Designing a minibinder against an Hpt domain-containing protein from Maricaulis

This site sets a mixed chemical problem. Part of the surface is greasy and gains by being covered, but around it sit acids, bases and polar groups that lose water when a binder arrives and need something in return. The target is an Hpt domain-containing protein from unclassified Maricaulis; Hpt domains typically relay phosphoryl groups in bacterial signalling. The binder is a 67-residue chain with three helices that contact the target.

Target sequence: MSDWTDKPEMDRTTIGVLRTAIGDVAFTEMRGKFVEDLQNLHQRYGEAVASGDTQAQRETAHALKGAAANIGLQKLAALAACLETETDLDAARAEMSSVFQSAISALEMDTA

Starting binder sequence: SPPLPEGLAIYLAAFAEFVEQADPEERERLEAARAMLEYLRDEGGYRPEEIPPIERALEAVREKLDQ

Predicted complex (target, then binder):
Amino acid sequence: MSDWTDKPEMDRTTIGVLRTAIGDVAFTEMRGKFVEDLQNLHQRYGEAVASGDTQAQRETAHALKGAAANIGLQKLAALAACLETETDLDAARAEMSSVFQSAISALEMDTA
Amino acid sequence: SPPLPEGLAIYLAAFAEFVEQADPEERERLEAARAMLEYLRDEGGYRPEEIPPIERALEAVREKLDQ
């Protein structure tokens, strides 16, 4: 069983603590920047795979894992960790687009 | 000296802005910020070279709490 399969989409405790700390306005601005960063990283990971650049794959997966975790995307962060460590790699790559789309949709639906 | 991952930089910049502007009496918010940064440092899966900026952000929160 892959590490991300049973993870929830969102870590609502993390989001709540973050929103409490920095406030709703700053949180909303940060979330927008994270959506842009996540989209860029998703594209860059695909490019690194296509070019066979394993170092770029690991670096981009590391960045994706960190960004997802910081904004509370628990399932995406777990999948990205597998991309970084090359654990269950075929499954992680196969599910990446669907997990990514679901994560972005969850962020966009969690607006205040 | 490679730059930080952009997501980490975005995250730390938001905390720095909050801490700079925060009233030291906003103890609950400052404690939440401290807890988040401690978690990030200890459990975030960051590399050793990524830790010093997190620790600097954490020190800024701690200094504000000491005012």

On the target, V17, L18, A21, I22, M30 and F34 form the greasy part. D11, K33, D37, E59, K65 and E84 bring charge, and H62 and N70 bring polarity. In the starting model, the binder's helix 1 lays I10, Y11, F15 and F18 over the greasy part, helix 2 adds R29, A32 and M36, and the loop before helix 3 supplies G45, Y46 and R47. Every structure and every outcome below was computed from modelled interfaces; nothing was measured at the bench. Each mutant is compared with the running best, which at first is the starting design.

1. The first mutation is G44H, in the loop between helices 2 and 3. So, the G44H mutant versus the running best: it is predicted to bind tighter, and it becomes the new running best. G44 has no side chain and only grazes the target's K65. H44 lies against the target's A69 and N70 and hydrogen-bonds to N70. The likely reason is that a polar ring now meets a polar residue where the binder had offered nothing.

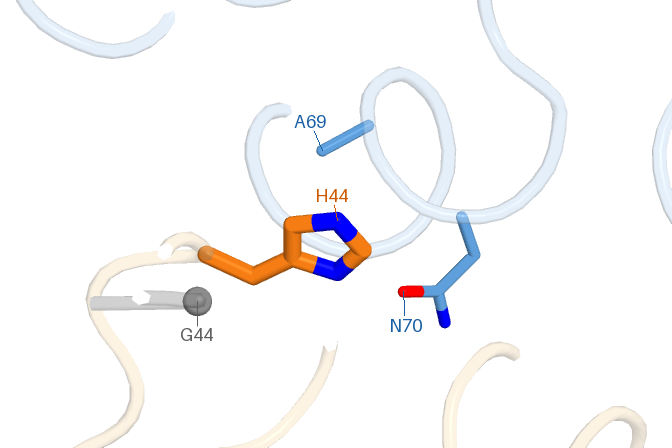
Close-up of G44H, with the old side chain in gray, the new one in orange and the target's A69 and N70 in blue. These views use one predicted model apiece and draw its polar contacts as dashes; the discussion ignores those that don't recur across predictions.

2. Next come three mutations together: E6R at the start of helix 1, and A35Q and L40M in helix 2. As far as binding the target goes, the trio is predicted to be beneficial, and all three are carried forward. E6 sits beside the target's D37, acid against acid; R6 touches the same residue with the opposite charge. Q35 gains contact with V17, while residue 40 stays at the edge of N70. Relief of the repulsion at D37 is a reasonable inference, but the three changes can't be separated here.

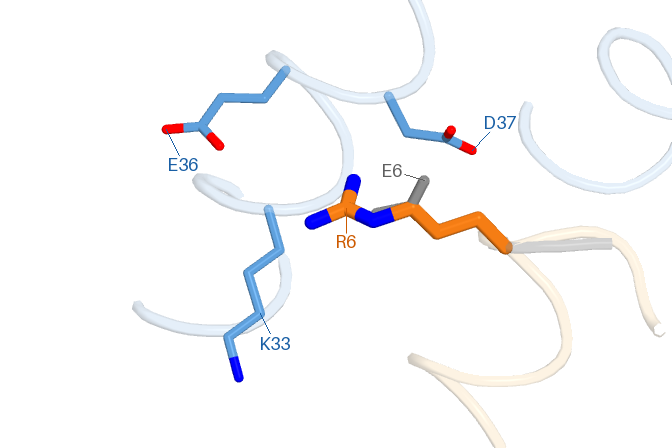
Close-up of E6R, with the target's K33, E36 and D37.

3. Y11L is made in the middle of helix 1. If we introduce Y11L, what we should see is steady binding, by prediction, and the running best stays as it is. Y11 covers the target's L18, M30, F34 and N70; L11 keeps all of these but F34. Nearby, F18 loses A21 and I22, and M36 loses V17. Leucine is still greasy, which probably preserves enough of the cover to offset those losses.

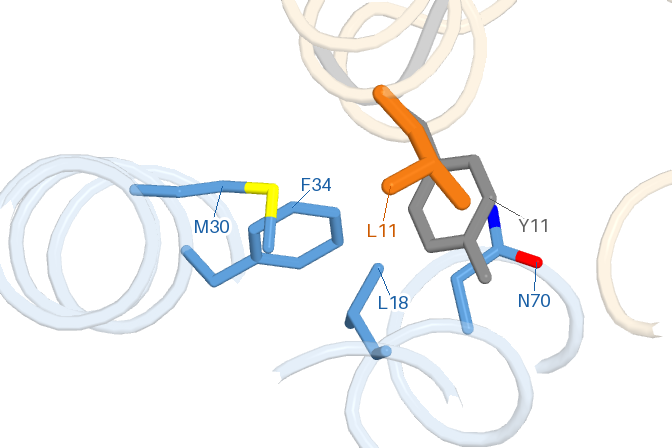
Close-up of Y11L, with the target's L18, M30, F34 and N70.

4. R29Y falls in helix 2. Where R29Y is made, this binder's predicted affinity slips a long way, and the mutation is dropped. The side chain of R29 hydrogen-bonds to the target's backbone at A21 and I22. Y29 rests on T20 instead and makes neither bond. Losing those polar partners is the likeliest cause, though Y11, A32 and M36 each give up a contact as well.

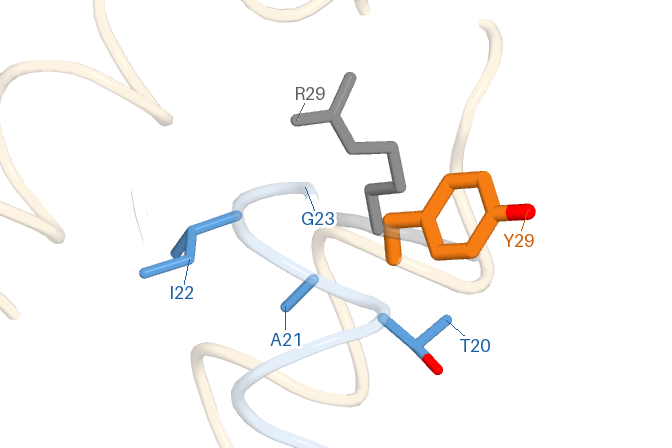
Close-up of R29Y, with the target's T20, A21, I22 and G23.

5. R29V puts a small greasy side chain at the same position. So, the R29V mutant versus the running best: it is predicted to bind far more weakly, and it is not kept. V29 touches the target's T20 and A21 but, like Y29, has no hydrogen bond to the backbone there. With an aromatic and an aliphatic replacement both failing in the model, the inference that the arginine's polar contacts matter grows stronger.

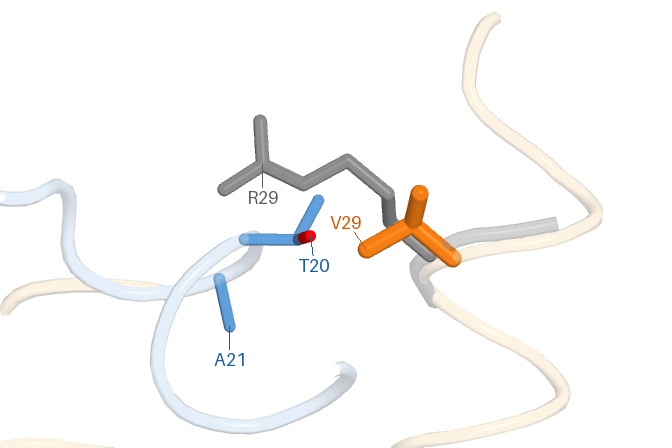
Close-up of R29V, with the old binder laid onto the new pose and the target's T20 and A21.

6. R6N returns to the start of helix 1. As far as binding goes, R6N is predicted to be neutral, so R6 remains. R6 lies against the target's D37; N6 does too, and adds a hydrogen bond to it. Asparagine is uncharged but polar, so it probably suits an acid about as well as arginine does, without the repulsion that E6 would bring.

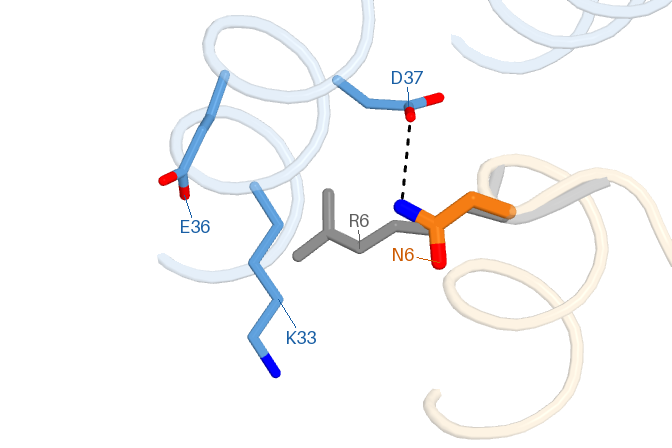
Close-up of R6N, with the target's K33, E36 and D37.

7. F15Y in helix 1, E28D in helix 2 and E50M in helix 3 are made together. If we introduce all three, what we should see is much looser binding, by prediction, and none is kept. In the running best, F15 covers the target's L18 and I22, E28 grazes T20, and E50 hydrogen-bonds to H62. The mutant gives no reliable model of its interface, so its new contacts can't be read. A hydroxyl in a greasy pocket and a lost partner for H62 are both plausible costs, but neither is isolated.

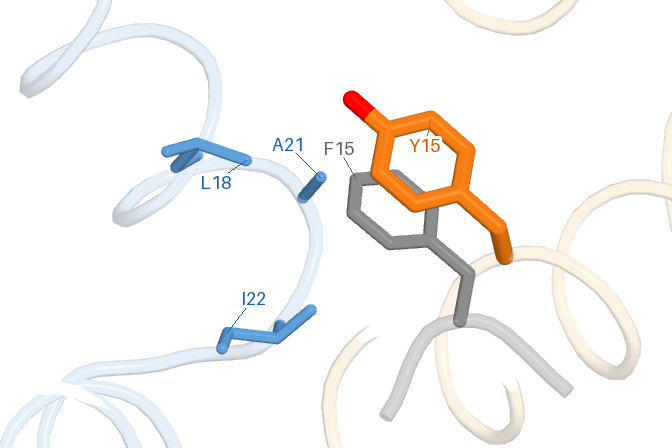
Close-up of F15Y, with the target's L18, A21 and I22.

8. R6K, L8W and F18Y are all in helix 1. Where they are made together, this binder's predicted affinity slips badly, and the running best is unchanged. Beforehand, R6 meets the target's D37, L8 skims N70, and F18 covers A21 and I22. Again the modelled pose is too uncertain to show what replaces those contacts. R6K keeps the positive charge, so it looks the least likely culprit, but the blame can't be assigned.

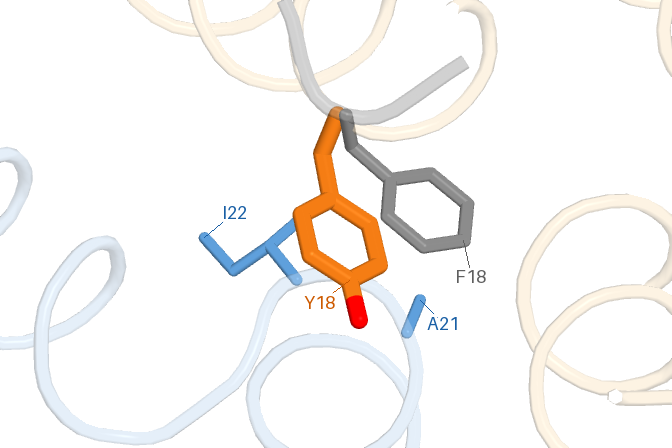
Close-up of F18Y, with the target's A21 and I22.

9. Y39R is near the end of helix 2. So, the Y39R mutant versus the running best: the two are predicted to bind about the same, and Y39 stays. Y39 only brushes the target's D11 and T14, whereas R39 forms a salt bridge with D11 and a hydrogen bond to T14. On paper that is a gain. The contacts don't explain why it brings no predicted benefit, although A32 does lose its touch on T20.

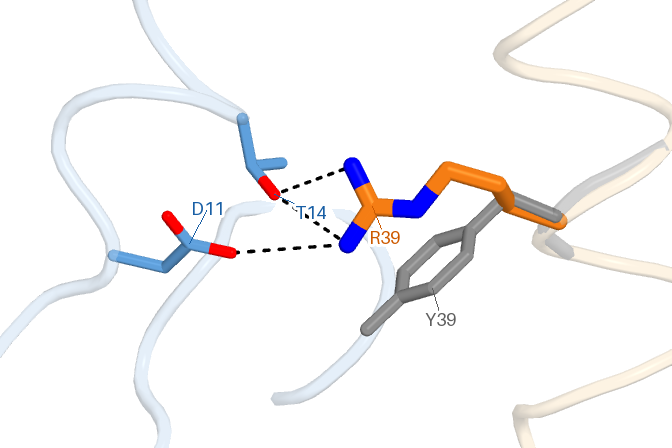
Close-up of Y39R, with the target's D11 and T14.

10. A33S is a small change in helix 2. As far as binding goes, A33S is predicted to be neutral, and it is not adopted. Both A33 and S33 merely graze the target's A21. Around them F15 picks up A21, while F18 lets go of A21 and I22. A side chain with so little contact probably has little to win or lose.

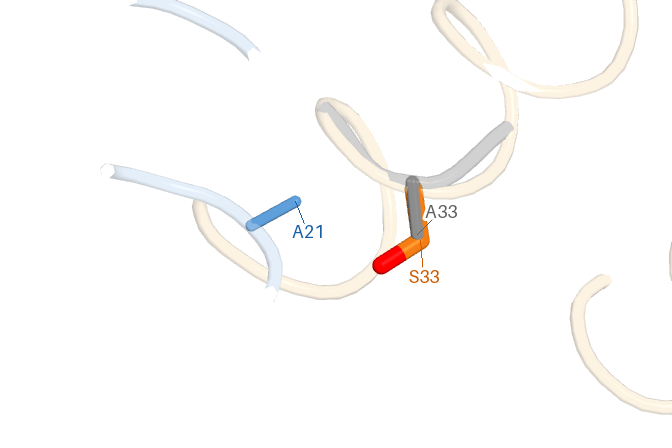
Close-up of A33S, with the target's A21.

11. R6F tests an aromatic ring at the start of helix 1. If we introduce R6F, what we should see is looser binding, by prediction, and R6 is retained. F6 still lies against the target's D37, so contact alone isn't the issue. The likely difference is polarity: a greasy ring offers an acid neither charge nor a hydrogen bond.

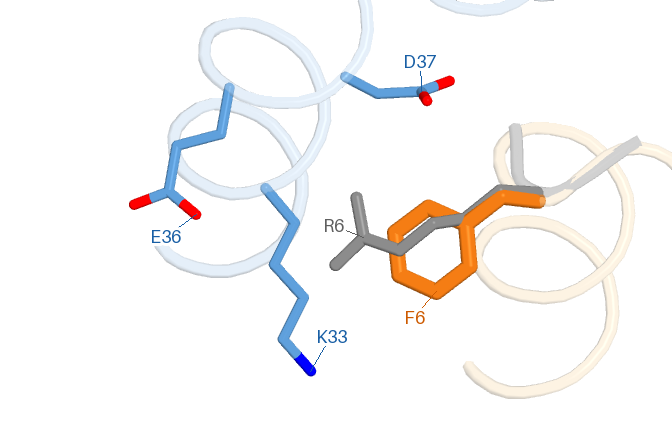
Close-up of R6F, with the target's K33, E36 and D37.

12. G7S and I10M in helix 1 are combined with A32R in helix 2. Where the three are made, this binder's predicted affinity slips, and all are set aside. G7's backbone hydrogen bond to the target's D37 disappears, and S7 touches F34 and A67 instead. M10 keeps K33 and F34 and reaches D37. R32 trades T20 and A21 for V17, and R29 loses its bond to the backbone of I22. The lost hydrogen bonds may well contribute, but no single mutation can be blamed.

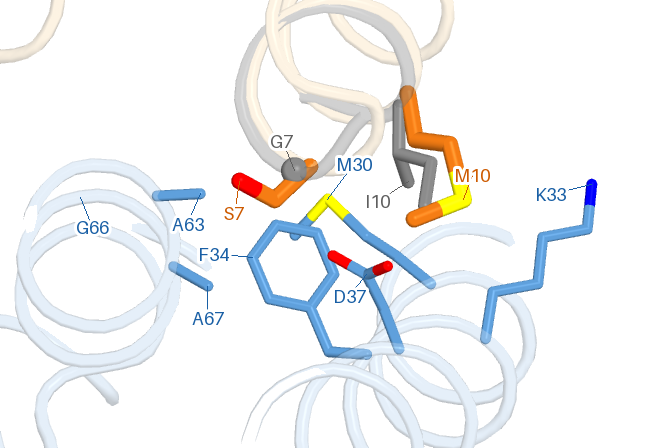
Close-up of G7S and I10M, with the target's M30, K33, F34, D37, A63, G66 and A67.

13. R6Q and L8P in helix 1 are paired with Y46W in the loop. So, this triple mutant versus the running best: it is predicted to bind far more weakly, and nothing carries over. Q6 loses its steady contact with the target's D37, P8 still only skims N70, and W46 covers G66 and N70 but drops Y46's hydrogen bond to N70. Proline fits poorly inside a helix, so L8P is a suspect, though not a proven one.

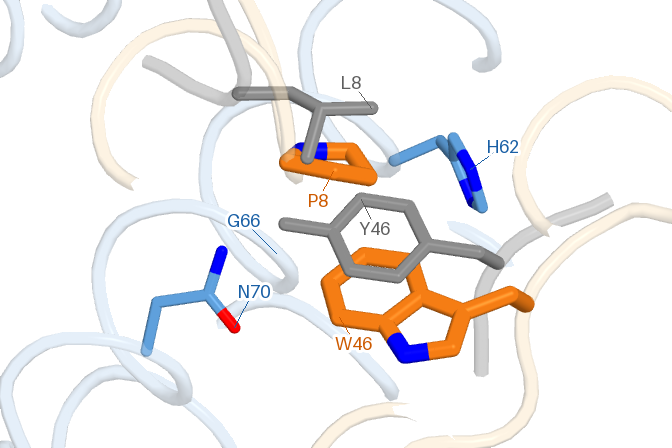
Close-up of Y46W and L8P, with the target's H62, G66 and N70.

14. I10E places an acid in helix 1. As far as binding goes, I10E is predicted to be strongly detrimental, and I10 stays. I10 packs against the target's K33 and F34. E10 forms a salt bridge with K33 but no longer covers F34. The inference is that a charge gained at K33 doesn't repay the greasy contact lost beside it.

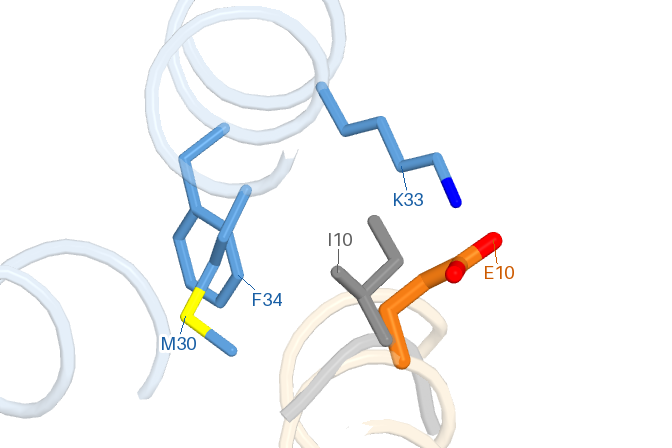
Close-up of I10E, with the target's M30, K33 and F34.

15. Y46F removes one hydroxyl from the loop. If we introduce Y46F, what we should see is steady binding, by prediction, and Y46 is kept. Y46 lies on the target's G66 and hydrogen-bonds to N70; F46 keeps only the first, while M40 gains contact with N70. The aromatic ring probably does most of the work here, so losing that one bond is unlikely to account for the triple mutant with Y46W.

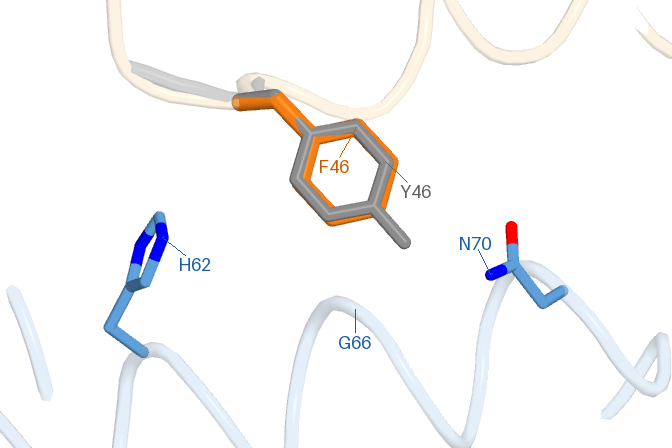
Close-up of Y46F, with the target's H62, G66 and N70.

16. L8V trims a side chain in helix 1. Where L8V is made, this binder's predicted affinity climbs, and the mutant becomes the new running best. Neither L8 nor V8 does more than skim the target's N70. The one recorded gain is elsewhere: the side chain of Y46 now also hydrogen-bonds to the backbone of G66. That may help, but the contacts don't show how residue 8 would bring it about.

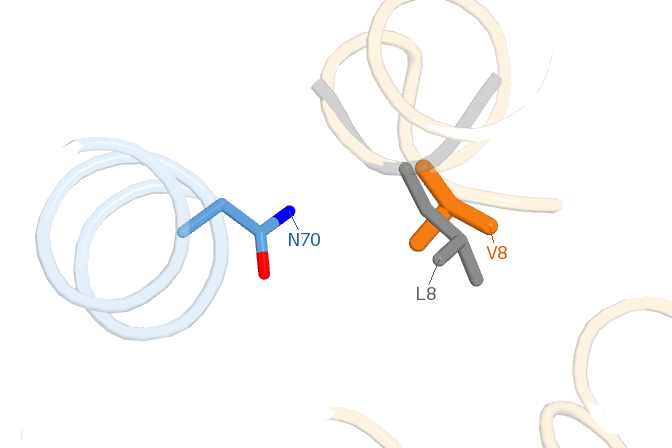
Close-up of L8V, with the target's N70.

17. R29F in helix 2 is joined by G45S and R47L in the loop. So, this mutant versus the running best: it is predicted to bind far more weakly, and it is rejected. In the running best, R29 bonds to the backbone of the target's A21 and I22, G45's backbone bonds to K65, and R47 forms salt bridges with E59 and E84. The new pose can't be trusted in detail. Losing R29 fits the earlier results at that position, and leucine can't pair with two acids, but the shares are unknown.

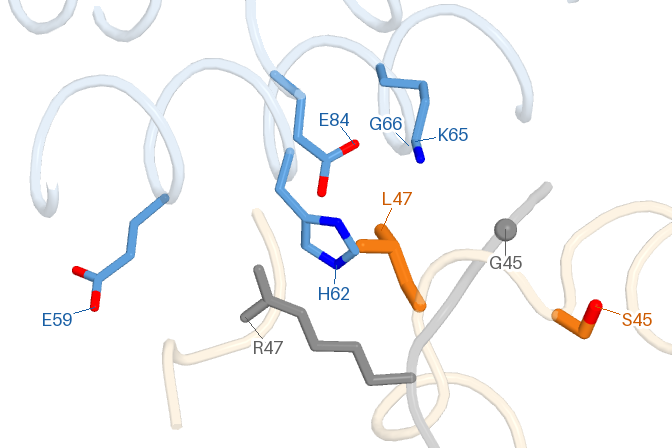
Close-up of R47L and G45S, with the target's E59, H62, K65, G66 and E84.

The overall best is therefore the L8V mutant, which also carries G44H, E6R, A35Q and L40M. It is predicted to bind far better than the starting design.

Final binder sequence: SPPLPRGVAIYLAAFAEFVEQADPEERERLEAARQMLEYMRDEHGYRPEEIPPIERALEAVREKLDQ

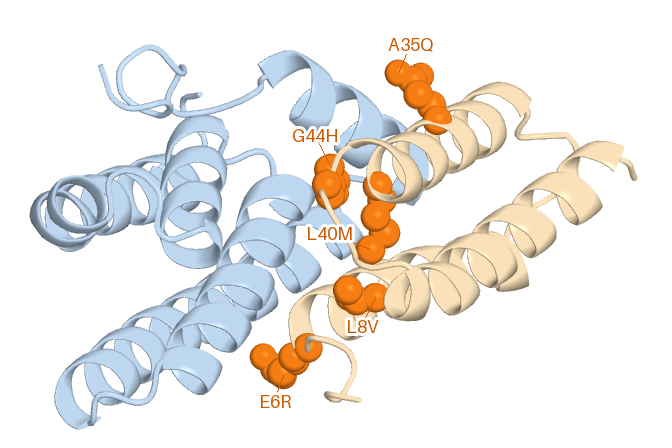
The whole final complex, with the target in pale blue, the binder in pale orange and the side chains that differ from the start as orange spheres.

What does this target want from a binder? The predictions favor a greasy face on helix 1. I10 should stay aliphatic over F34, since an acid there costs a great deal even with K33 in reach; at residue 11, tyrosine and leucine serve equally well. F15 covers L18 and I22, and the one mutant that alters it fares badly, though in company. The clearest polar requirement is R29, whose side chain bonds to the backbone of A21 and I22; neither tyrosine nor valine stands in for it.

Beside D37, residue 6 does best with a polar side chain, arginine or asparagine. Phenylalanine is worse, and the original glutamate is best avoided, with the caution that it was replaced alongside two other residues. In the loop, H44 answers N70, and residue 46 wants an aromatic ring, with or without its hydroxyl. R47, between E59 and E84, and E50, beside H62, look worth keeping, but they were changed only in combinations. Finally, a new salt bridge is no guarantee: at residue 39 it adds nothing in the predictions, and at residue 10 it comes at the expense of greasy contact that this site appears to value more.